# A nanobody at the strand and helix surface of VSAL_I2591

A protein surface that mixes charged, polar and hydrophobic groups makes conflicting demands on a binder. Covering its hydrocarbon is favorable, but doing so also strips water from nearby carboxylates, amides and backbone, which then need new partners. The UPF0231 protein VSAL_I2591 from Aliivibrio salmonicida posed this problem for a nanobody. All structures and binding effects described here were computed predictions, not measurements.

Target sequence: MDYEFKKNTLDGTYHANFSMGHEAMGRWLVEDVAKDTELLAELYKQIAAVKNTQDEWKLSGKVMTLVLTDQEVIVQENALFENSEEEFEEDIHIYDDECISVCGLEDFETMLQSWEAFIRRF

Starting nanobody: EVQLVESGGGLVQPGGSLRLSCAASGFIFINRWMSWVRQAPGKGLEWIGRILLQGYTSYNPSLKSLVTISRDNSKNTLYLQMNSLRAEDTATYYCARNKLYSNELDYWGQGTTVTVSS

Residues were numbered sequentially along each chain, not by an antibody scheme. Each trial made one or more substitutions in the incumbent, the best design up to that point, and was judged against it.

## The aromatic residues over the target's strands

In the first trial, W33K in the binder was predicted to weaken binding to the target greatly. W33, in CDR1, had rested against target T69 and I74 while hydrogen bonding to target E72. With lysine, the complex could not be modelled reliably. A positive charge might seem a natural partner for glutamate, but a flexible chain probably could not replace a broad, rigid ring with its own donor.

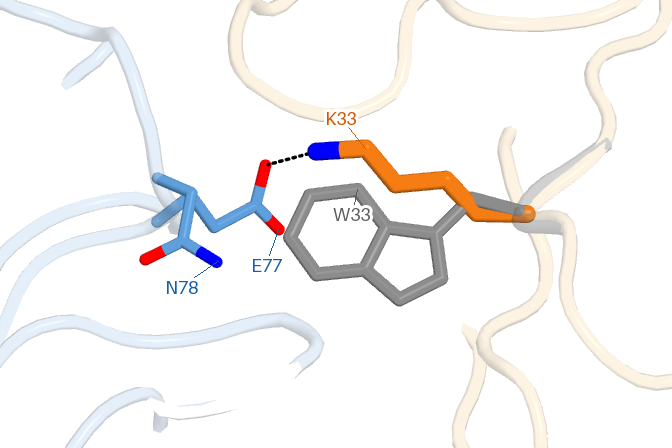
W33K is shown near target E77 and N78, with the old binder laid onto the new pose, the old side chain gray, the new one orange and target residues blue. Each close-up shows one of several predicted models, with close polar atoms joined by dashes; some don't hold up in repeat predictions, and the text doesn't count them.

Y101M, in CDR3, appeared to hurt predicted binding severely. The tyrosine had lain against target V67, I74, Q76 and F81, hydrogen bonding to Q76 through its side chain and to target K58 through its backbone. Methionine gave no dependable placement of the binder, which suggested that hydrophobicity without the ring and hydroxyl was insufficient.

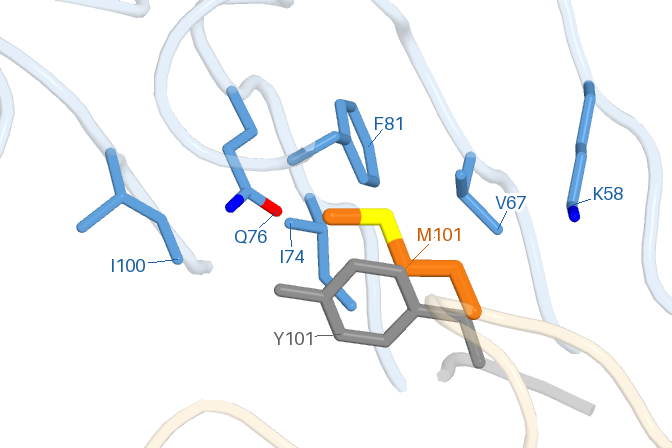
Y101M is shown with target K58, V67, I74, Q76, F81 and I100.

## CDR2 beside target Q54 and E72

The S58L+Y59N variant's predicted affinity for the target was maintained. Leucine lay against target Q54 as serine had, and binder position 59 only grazed that residue before and after. Contacts gained in CDR1 accompanied packing losses in CDR2, and the starting design remained the incumbent.

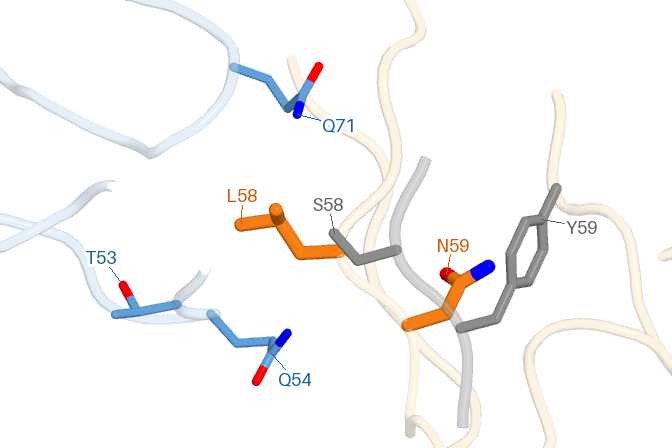
S58L+Y59N is shown with target T53, Q54 and Q71.

With Q54S present in the binder, its hold on the target was expected to tighten. The binder's glutamine had touched target V102 while its backbone hydrogen bonded to target E72. Serine gave up V102, kept the backbone bond and added a side-chain bond to E72. Its hydroxyl, held close to the main chain, plausibly helped to surround the carboxylate with donors. Q54S was carried forward.

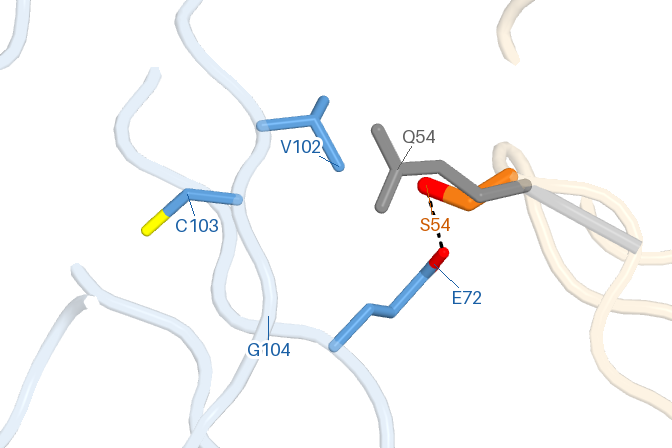
Binder Q54S is shown with target E72, V102, C103 and G104.

## CDR1 and CDR3 around target F81 and Y95

N31L in the binder was predicted to strengthen binding. The CDR1 asparagine had only brushed target I100, whereas leucine settled against target F81 and Y95, and binder I30 also reached Y95. The likely benefit was the exchange of a poorly engaged amide for hydrocarbon that could cover aromatic surface. N31L joined Q54S in the incumbent.

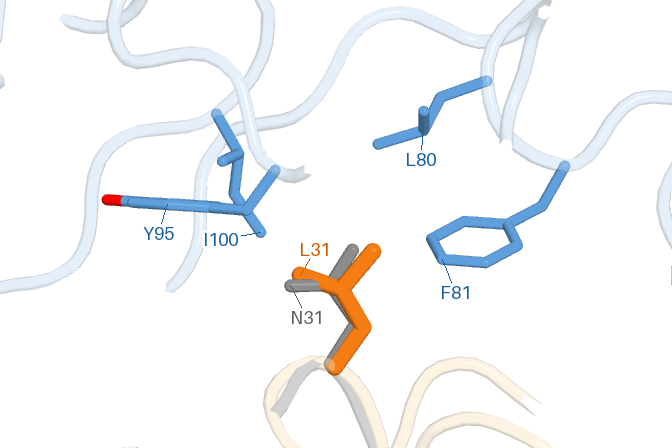
N31L is shown with target L80, F81, Y95 and I100.

I28T+I30R seemed neutral for computed binding. Binder I28 had scarcely met target I92, while threonine hydrogen bonded to its backbone and leaned on target Y95. At binder position 30, arginine replaced packing against Y95 with a salt bridge to target D97. The new polar bonds may only have repaid the cost of shedding water and of packing lost by binder W33. Neither substitution was kept.

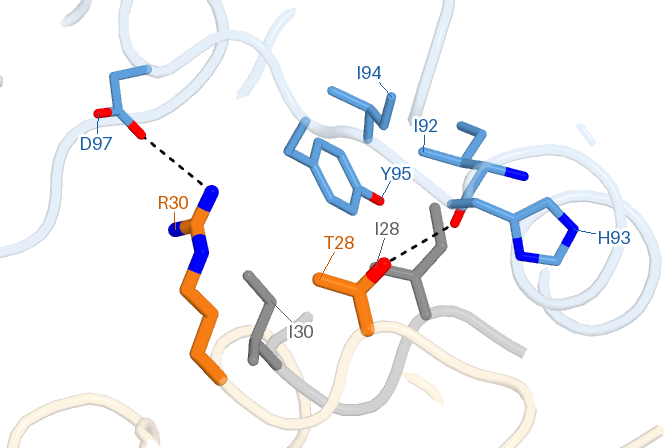
I28T+I30R is shown with target I92, H93, I94, Y95 and D97.

The L100I variant's modelled affinity was essentially unchanged. At this CDR3 position, both isomers touched target F81 and made a backbone hydrogen bond to target K58. The branching of the side chain apparently mattered little, and leucine stayed.

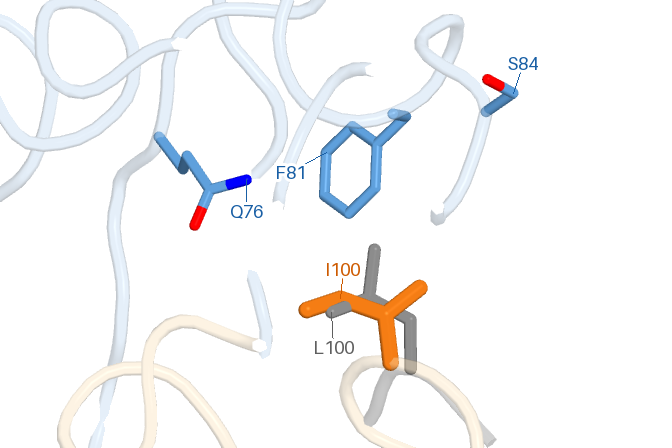
L100I is shown with target Q76, F81 and S84.

## The target loop bearing Q54

With Y59H in CDR2, the binder's grip was expected to hold steady. In the incumbent, Y59 hydrogen bonded to target Q54 through its backbone, and histidine did the same. A main-chain contact needs no particular ring, which could explain the tolerance. The substitution was not adopted.

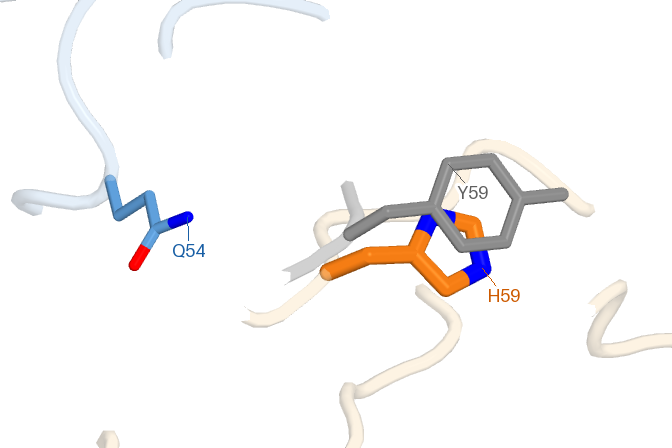
Y59H is shown with target Q54.

N103Y in the binder's CDR3 was predicted to weaken binding sharply. Asparagine had hydrogen bonded to the backbone of target Q54. Tyrosine kept that bond, reached the backbone of target D55 and pressed against Q54. However, the binder shifted: its W33 lost target E56 and V67, and its I30 lost target Y95. The larger ring seemed to gain local contacts at the expense of the overall fit, and asparagine was retained.

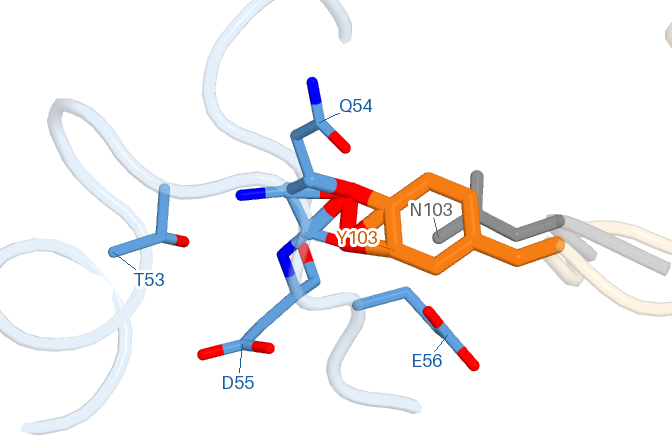
N103Y is shown with target T53, Q54, D55 and E56.

S58Y+L100F appeared to help predicted binding. Where binder S58 had rested on target Q54, tyrosine spanned target Q54 and Q71. Binder F100 preserved leucine's contact with target F81 and its backbone bond to target K58, while binder N103 lost its bond to the target loop. Broader aromatic coverage was a plausible explanation, although this trial alone could not apportion the gain. Both substitutions entered the incumbent.

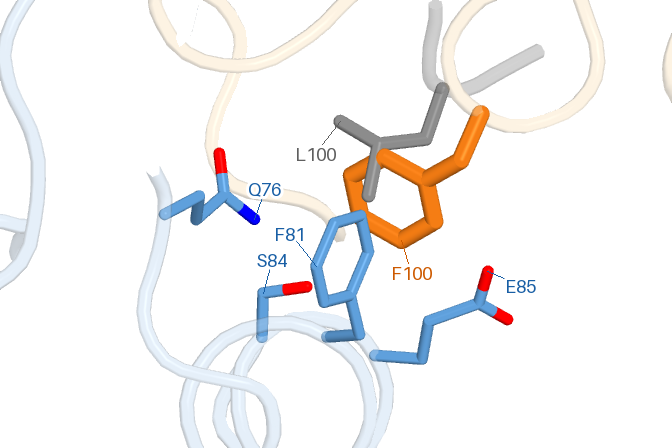
L100F is shown with target Q76, F81, S84 and E85.

## The rim along target S84 to I94

The I28Q variant's predicted affinity was maintained. Isoleucine had by now come to lie against target S84, whereas glutamine touched target I92 and hydrogen bonded to its backbone. Among other changes, binder R32 lost its salt bridge to target E85. The exchange appeared roughly even, and I28 stayed.

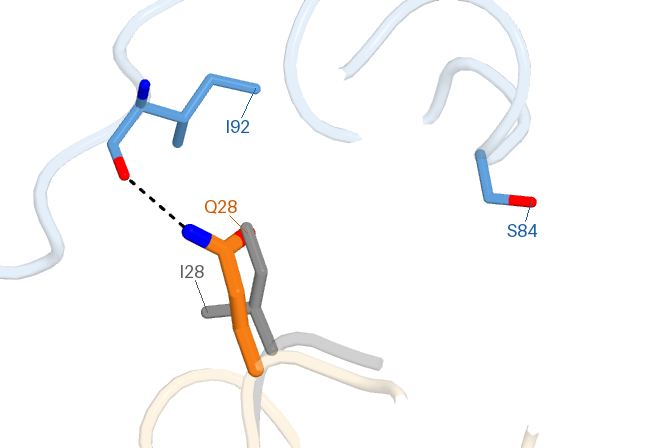
I28Q is shown with target S84 and I92.

With R97Y at the base of CDR3, the binder's hold was expected to remain about the same. A salt bridge to target E85 became a hydrogen bond to the same residue, and binder D106 no longer sat close to that like charge. Relief of repulsion may have offset the lost ion pair. The incumbent kept R97.

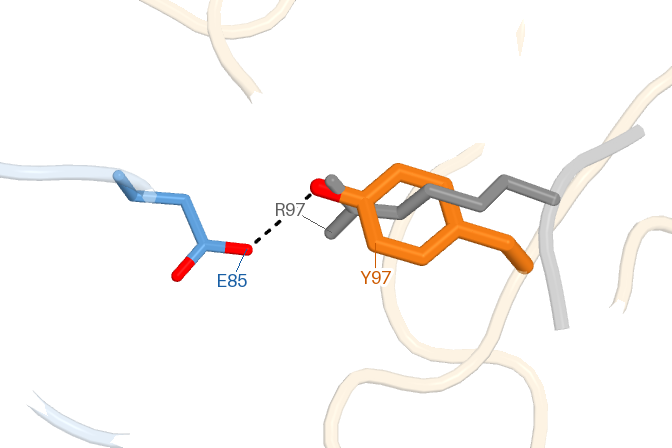
R97Y is shown with target E85.

I28T+L52T in the binder was predicted to weaken binding greatly. T28 traded target S84 for packing and a hydrogen bond with target H93. In CDR2, T52 hydrogen bonded to target E72 where leucine had lain against it, and binder R32 and R97 both lost their salt bridges to target E85. Since I28T had been tolerated in an earlier pair, the loss of leucine's packing was a possible cause, but L52T was never tested alone. The pair was discarded.

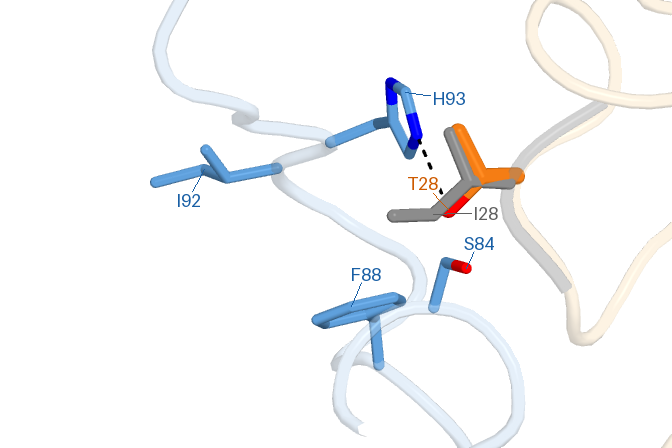
I28T is shown with target S84, F88, I92 and H93.

I28Y seemed to make little difference to computed binding. Tyrosine kept the contact with target S84 and extended to target F88 and I94, but the salt bridges from binder R32 and R97 to target E85 disappeared. Neither the extra packing nor those bridges looked decisive, though their effects could have cancelled. The incumbent was unchanged.

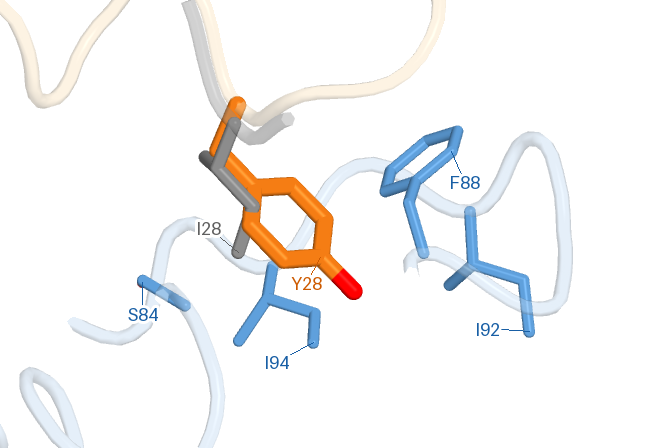
I28Y is shown with target S84, F88, I92 and I94.

## The CDR2 turn over target E72

The S54H variant's predicted affinity decreased. Histidine preserved the backbone bond to target E72 but exchanged serine's side-chain bond for contact with target V102, much like the original glutamine. Both larger residues thus fared worse than serine, supporting the inference that a short donor to E72 was worth more than reaching V102. Serine was kept.

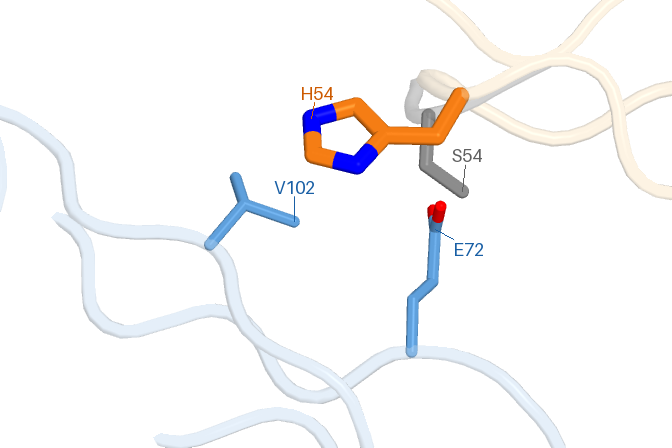
S54H is shown with target E72 and V102.

With L53I present, the binder's hold was expected to loosen. Isoleucine retained the backbone bond to target E72 and the contact with target I74, but no longer lay against E72 as leucine had. Branching next to the main chain probably suited this turn less well, and leucine stayed.

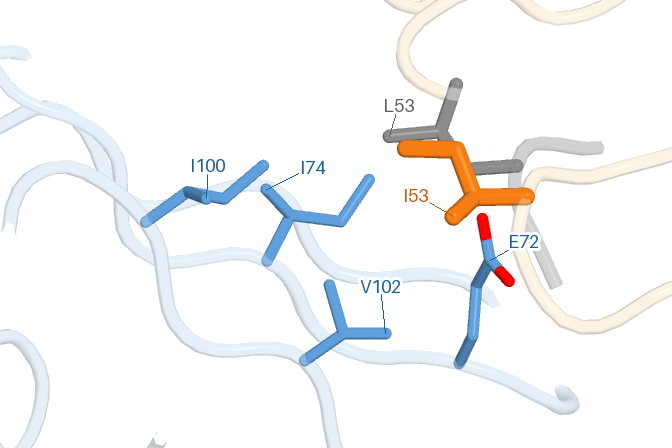
L53I is shown with target E72, I74, I100 and V102.

## Contacts near target Q71, Q76 and F81

Y58R+Y101V in the binder was predicted to weaken binding severely. The pair removed the ring spanning target Q54 and Q71 along with the ring covering target V67, I74, Q76 and F81, and no trustworthy complex emerged. The result agreed with the earlier sensitivity of Y101, although the two effects could not be separated. Both tyrosines were retained.

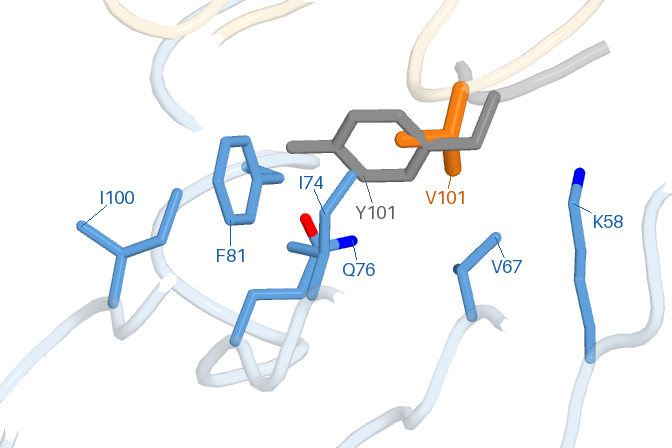
Y101V is shown with target K58, V67, I74, Q76, F81 and I100.

The reversion F100L seemed neutral for predicted binding. Leucine kept the backbone bond to target K58 and the packing against target F81, and also touched target E85. Because Y58 was still present, this suggested that S58Y had supplied most of the earlier gain from S58Y+L100F. The incumbent kept F100.

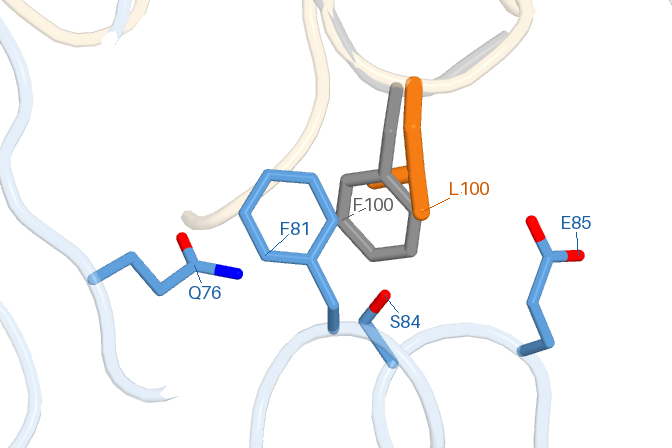
F100L is shown with target Q76, F81, S84 and E85.

## The interface as a whole

The best design carried N31L+Q54S+S58Y+L100F. It was predicted to bind far better than the starting nanobody, and its interface was modelled with confidence.

Final nanobody: EVQLVESGGGLVQPGGSLRLSCAASGFIFILRWMSWVRQAPGKGLEWIGRILLSGYTYYNPSLKSLVTISRDNSKNTLYLQMNSLRAEDTATYYCARNKFYSNELDYWGQGTTVTVSS

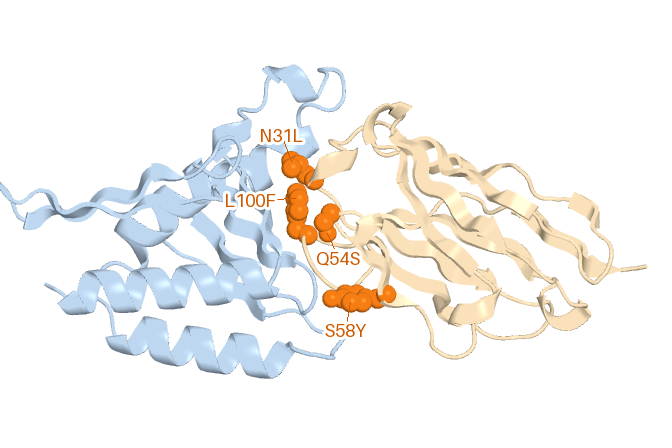
The whole final complex is shown with the target pale blue, the binder pale orange and the side chains that differ from the start as orange spheres.

The predictions favored a binder anchored by aromatic residues that also hydrogen bond: W33 beside target T69 and E72, and Y101 across target V67, I74, Q76 and F81. Around target E72, they favored backbone bonds from CDR2, leucine at binder position 53 and a small hydroxyl at 54, with weaker evidence for leucine at 52. Binder position 31 was better served by leucine than by an amide, ending against target L80 and I100, and position 58 probably by a tyrosine long enough to span target Q54 and Q71.

Binder position 100 accepted leucine, isoleucine or phenylalanine against target F81, while positions 28, 30, 59 and 97 could be changed without evident gain. The changes to avoid, by these predictions, were removing the ring at 33 or 101, placing a bulky ring at 103, enlarging the serine at 54 and moving the branch point at 53. Added contacts were a poor guide by themselves, since new bonds in one place often came with losses in another.